Interviewer: The target is epididymal-specific lipocalin-8, with the sequence: MPGAAEALPTVTVTLVAGAVPPASGALTAHCIGGFWREVGVASDQSLVLTAPKRVEGLFLTLSGSNLTVKVAYNSSGSCEIEKIVGSEIDSTGKFAFPGHREIHVLDTDYEGYAILRVSLMWRGRNFRVLKYFTRSLEDKDRLGFWKFRELTADTGLYLAARPGRCAELLKEELI

The starting minibinder is: MNPLIFIIFEKFSFSNNPEKPDRAFLEFLREEGISEKEFFEKIDSGDKTPEFIKILEKLVDKVFQ

The two are predicted to dock like this:
Amino acid sequence: MPGAAEALPTVTVTLVAGAVPPASGALTAHCIGGFWREVGVASDQSLVLTAPKRVEGLFLTLSGSNLTVKVAYNSSGSCEIEKIVGSEIDSTGKFAFPGHREIHVLDTDYEGYAILRVSLMWRGRNFRVLKYFTRSLEDKDRLGFWKFRELTADTGLYLAARPGRCAELLKEELI
Amino acid sequence: MNPLIFIIFEKFSFSNNPEKPDRAFLEFLREEGISEKEFFEKIDSGDKTPEFIKILEKLVDKVFQ
């Protein structure tokens, strides 16, 4: 496991290059891989959050051009984990998933926050939400939050910064 | 836009089997006796009648739970 990073092009790795295997996560400070806790949601579509299923966190794994997303849901008090695999569309951090879905990494410092746009085309209709993630809850009010507010200035902003028990399952699975 | 659309979005965005909810949606509409065209016309018009709201709640519970 040691030294695997030096066999790859660079640690400044475009996320999509997956140049550094996730040997421990500690060697890939500029990689979007690993655990992310959802702390904010914004959409230009009306959002009244009575949804029975709510995303609490993601675990991202980038390998080659493939992005594996493990998602922890809080489904009416029960925890669920799902896994999907997408492919890089281009070098701008866009990934396509089966079912006409896309994830676009709009902004990230890799170490503290990530802003993703999640898109779905379903029955001829386009749905888009912006999601704000942090590595830890202590980071929710830092620079990333301001960037998220700037990107979402003209949309409804709903913060979901509640400690989520289900997201912790993503950490346990790593072990 | 309708809150149901966000619920649909969350169910499909990260599902490992997006075709299952799609098929279940069509079956639900058939059981309720409403066409896909009529359903989306009500969505687009912002229909908030108690009857349609009840249909939306059933949809969430049976298909998008």

Designer: All structures and binding changes here are computed predictions, not laboratory measurements.

Interviewer: Would the E36K variant bind weaker or stronger than the starting design, our first template?

Designer: Much weaker, the prediction says. The binder's E36 rests against the target's R123 and forms a salt bridge with it. Lysine reverses the charge, which probably turns attraction into repulsion, though the variant cannot be placed reliably on the target.

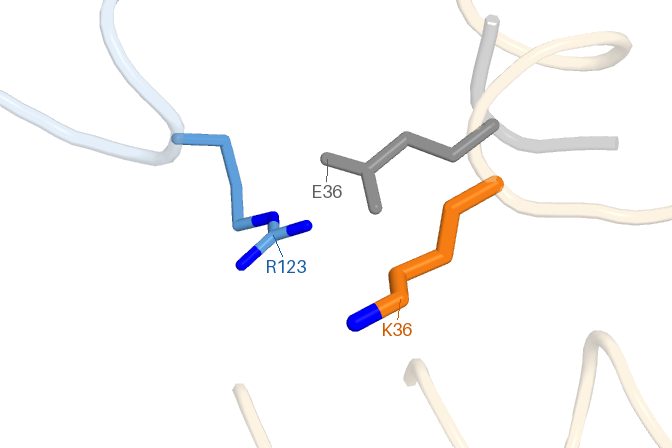
The E36K swap beside target R123, with the old side chain gray, the new one orange and target residues blue. Throughout, dashed lines are the polar contacts of just the one model drawn; the text follows the consensus of the predictions, so the two can differ.

Interviewer: What consequence does P3L have for binding?

Designer: Essentially none is predicted, so the template stays. Proline and leucine alike only graze the target's V48 from the binder's first helix.

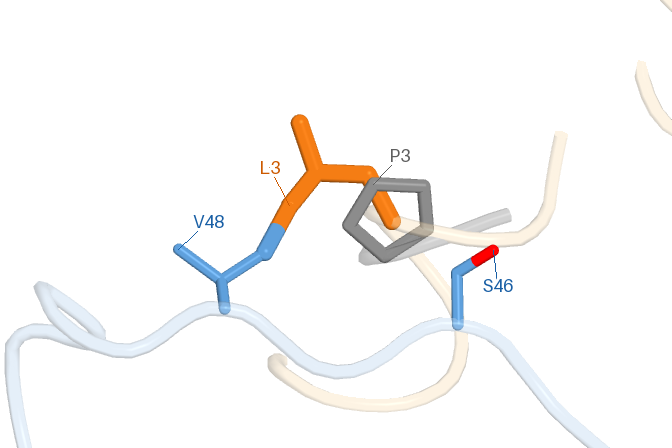
P3L with target S46 and V48.

Interviewer: Is the S15D variant worse at binding than the template?

Designer: Yes, it is predicted to be worse. The binder's S15 sits in a loop and makes a backbone hydrogen bond to target R101. Aspartate may fit that loop poorly, but there is no trustworthy bound arrangement to show why.

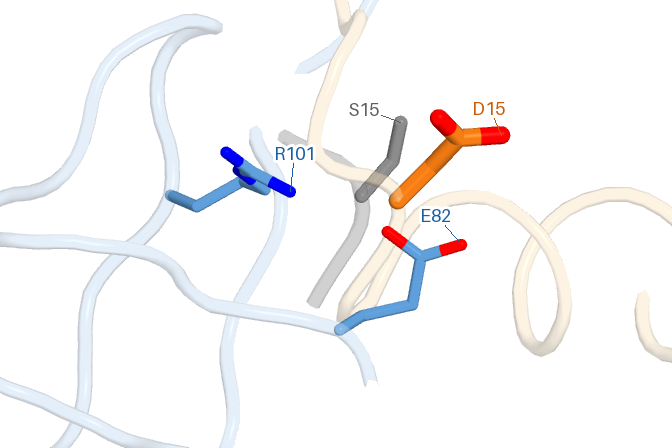
S15D with target E82 and R101.

Interviewer: Would S15F bind weaker or stronger?

Designer: Far weaker, by the prediction. Again the binder's placement is uncertain, so the fate of the bond to target R101 is unknown. A bulky ring may be hard to accommodate where serine fits.

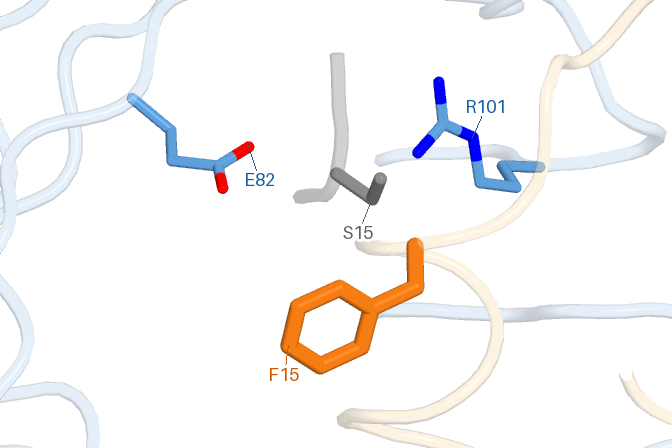
The S15F variant laid onto the template's pose, with target E82 and R101.

Interviewer: What does S13M do to binding?

Designer: Predicted binding becomes much stronger, and this variant becomes the template. In the first helix, serine offers only a backbone hydrogen bond to target R101. Methionine keeps that bond and lies against the target's R101, I103 and V118. Its long, flexible side chain probably covers a nonpolar patch on the strands that serine cannot reach.

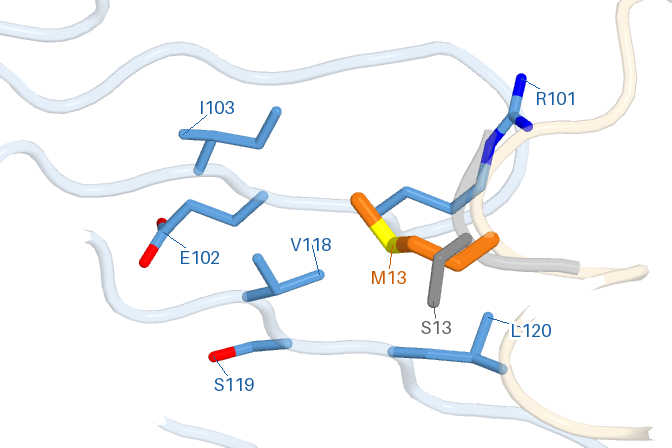
S13M with target R101, I103, V118 and L120.

Interviewer: Is F14V worse than this new template?

Designer: Yes, it is modelled as worse. The binder's F14, at the end of the first helix, touches target V55, V71 and V118. Valine keeps V71 and picks up the target's Y73 but loses the other two, while the binder's M13 loses target I103. Valine seems too small for this hydrophobic site.

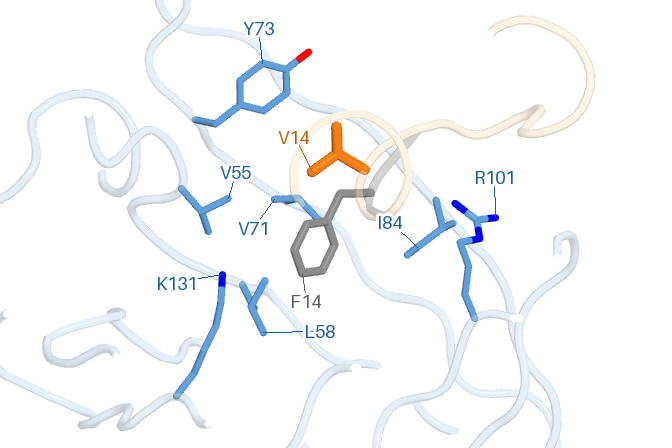
F14V with target V55, V71 and Y73.

Interviewer: Would S15K bind weaker or stronger?

Designer: Far weaker is the prediction. Lysine keeps the backbone bond to target R101 and even adds a salt bridge to target E82, so the local contacts don't explain it. Elsewhere, the binder's M1 and F6 lose target F127 and V129, respectively. With acidic, aromatic and basic replacements all losing, small size may be what matters here.

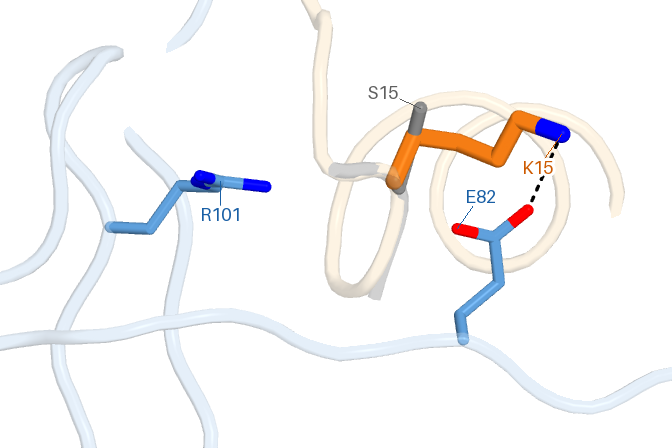
S15K with target E82 and R101.

Interviewer: What consequence does M1W+P3W have?

Designer: Computed binding becomes weaker. The binder's M1 shares a backbone hydrogen bond with target V48 and touches target F127, whereas W1 finds no lasting partner. Binder W3 settles against V48, where proline only skims the target, but binder F6 loses target V129. Neither swap can be blamed alone.

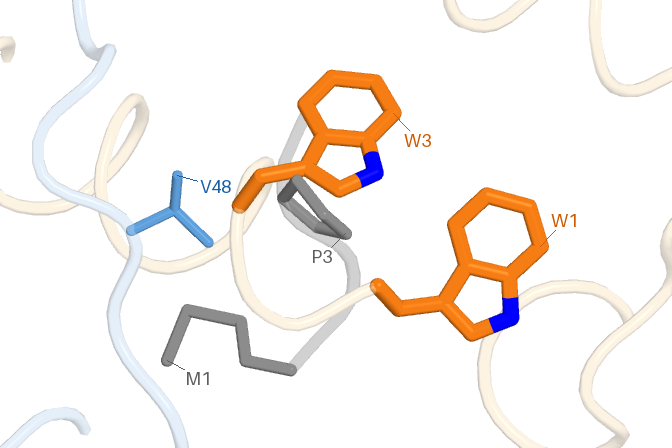
M1W+P3W with target V48, the old binder laid onto the new pose.

Interviewer: Is F14L+L26A worse than the template?

Designer: Yes, it is expected to be worse. The binder's L14 keeps target V55 and V71 but trades V118 for Y73. In the second helix, binder A26 hardly reaches target R123, which leucine leans on. Both side chains shrink, and either could cost useful packing.

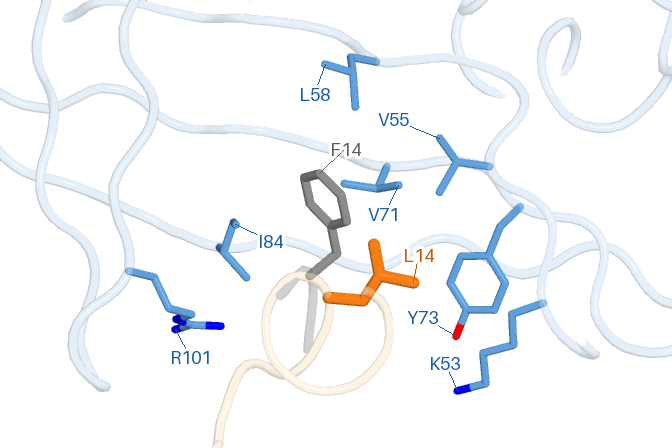
F14L with target V55, V71 and Y73.

Interviewer: Would N16S bind weaker or stronger?

Designer: Probably neither; the predictions are roughly equal, and the swap is not kept. In the binder's loop, serine retains the backbone hydrogen bond to target E82 and adds another hydrogen bond to it. Such bonds compete with water, which may be why it gains little.

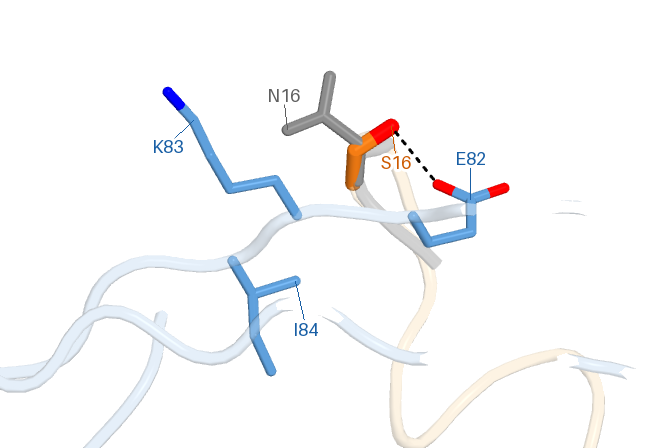
N16S with target E82, K83 and I84.

Interviewer: What happens to binding with E10Y?

Designer: It is predicted to become far weaker. From the first helix, the binder's E10 forms a salt bridge with target K131 and a hydrogen bond to the backbone of target V55. The tyrosine variant has no dependable placement. I infer that those interactions outweigh the glutamate's closeness to the target's negative E38.

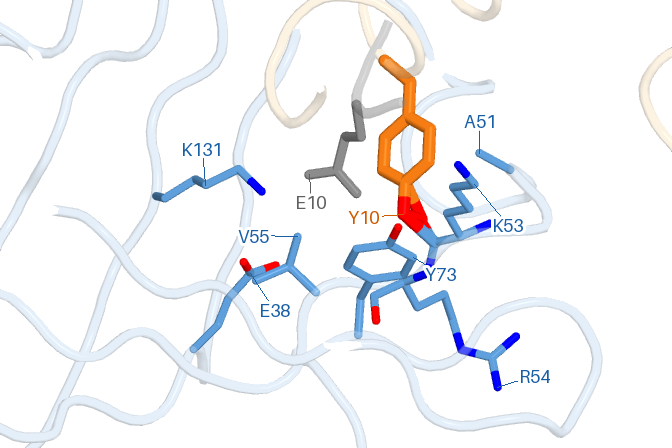
E10Y with target E38, V55 and K131.

Interviewer: Is K11R worse than the template?

Designer: Yes, the prediction is worse. The binder's K11, also in the first helix, forms a salt bridge with target E82. Arginine instead ends up near the target's positive K53, and binder E10 loses its packing against target V55. The charge is conserved but apparently lands in a less favorable place.

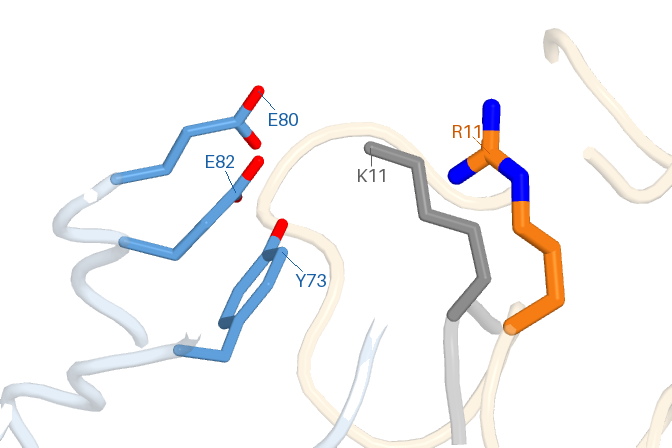
K11R with target Y73, E80 and E82.

Interviewer: Would F28L bind weaker or stronger?

Designer: Stronger, according to the prediction, and it becomes the template. Neither residue at this second-helix position keeps in touch with the target, so direct contacts don't explain the gain. The binder's I7 and V60 now meet target K53, and binder E10 gains a backbone hydrogen bond to target Y73. Perhaps the helices settle differently.

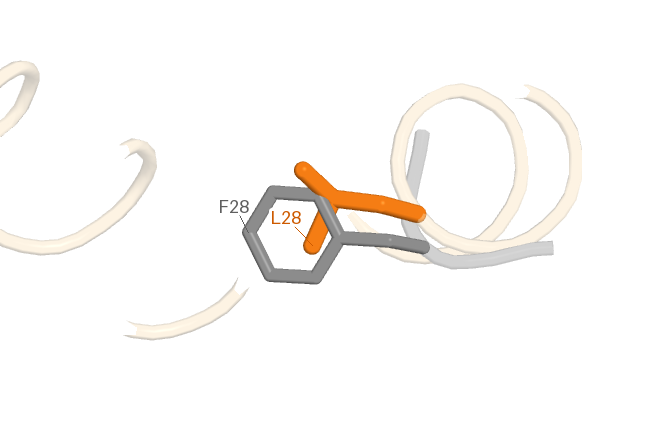
F28L, with no target residue near enough to be drawn.

Interviewer: What consequence does F6S+D44A have?

Designer: Modelled binding becomes much weaker. The binder's F6, in the first helix, nestles against target V41, L49 and V129, while serine only brushes the surface. In the third helix, alanine removes the salt bridge from binder D44 to target R125. Hydrophobic packing and a charge pair disappear together, so their shares are unknown.

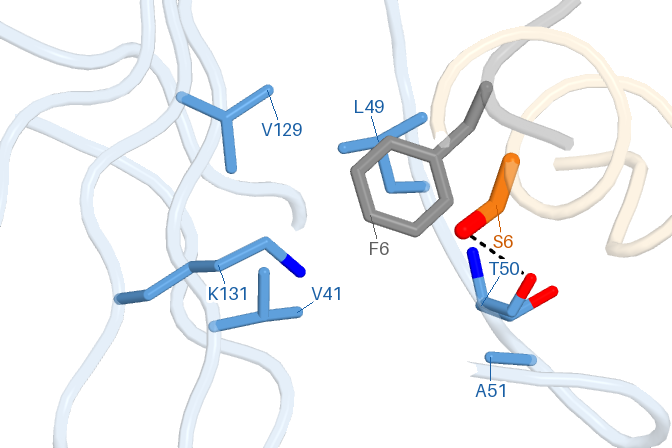
F6S with target V41, L49 and V129.

Interviewer: Is I8F+F9I worse than the template?

Designer: No, it is predicted to be better, and both swaps carry forward. In the first helix, binder F8 reaches target W122, whereas I8 has no stable contact. Binder I9 keeps target L120 and F127, gives up V118 and V129, and adds W122. The binder's M13 also shifts from target R101 and I103 toward S119 and L120. The nonpolar side chains may fit better as a group, but neither swap earns the credit alone.

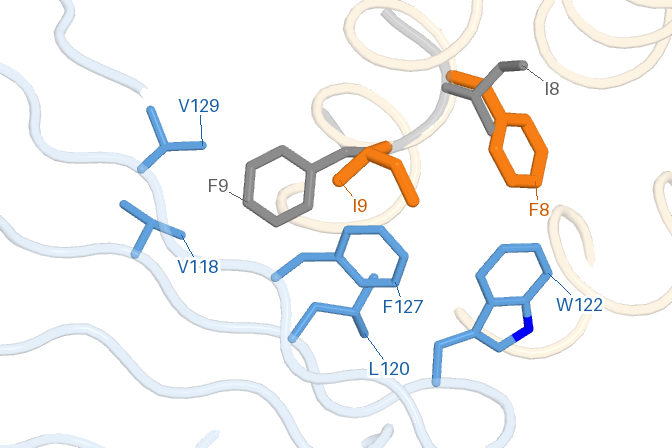
I8F+F9I with target V118, L120, W122, F127 and V129.

Interviewer: Would V60T bind weaker or stronger?

Designer: Weaker is the expected result, so valine stays. From the fourth helix, binder V60 rests on target K53. Threonine scarcely touches it, and binder I7 loses that contact too. The shapes are similar, but a hydroxyl probably suits the lysine's hydrocarbon stem less well than a methyl does.

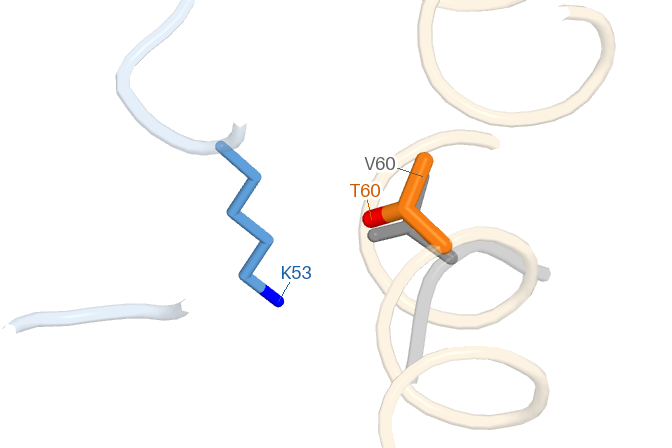
V60T with target K53.

Interviewer: Which variant is best overall?

Designer: S13M+F28L+I8F+F9I, which is predicted to bind far better than the start. Its sequence is: MNPLIFIFIEKFMFSNNPEKPDRAFLELLREEGISEKEFFEKIDSGDKTPEFIKILEKLVDKVFQ

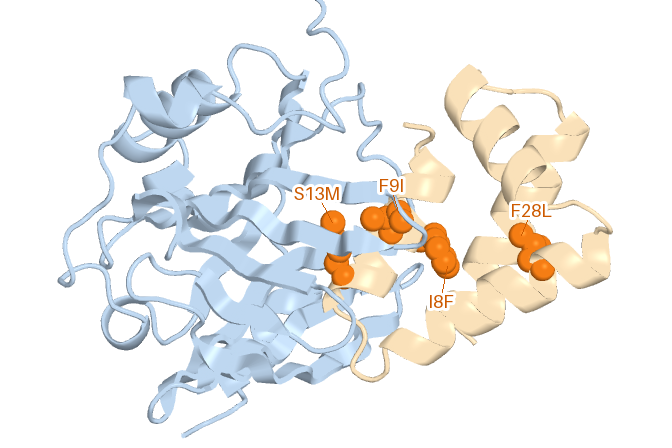
The whole final complex, with the target pale blue, the binder pale orange and side chains that differ from the start as orange spheres.

Interviewer: What does this target want from a binder?

Designer: The predictions favor a first helix that lays nonpolar side chains across the target's strands. The clearest case is methionine at binder position 13, reaching target V118 and its neighbors. They also favor binder F14 against target V55 and V71, and binder F8 and I9 together around target W122. Beyond that helix, they prefer valine at binder position 60 and leucine at 28, although the latter lies off the interface.

Around this core they favor well-placed charges: binder E10 with target K131, binder K11 with target E82, and binder E36 with target R123. The binder's F6 and D44 look worth keeping, though the evidence covers only their joint loss.

On the binder, the predictions argue against breaking those charge pairs, even by exchanging lysine for arginine, and against shrinking F14, making position 60 polar, placing tryptophans at both 1 and 3, or replacing the small S15 with something bulky or charged.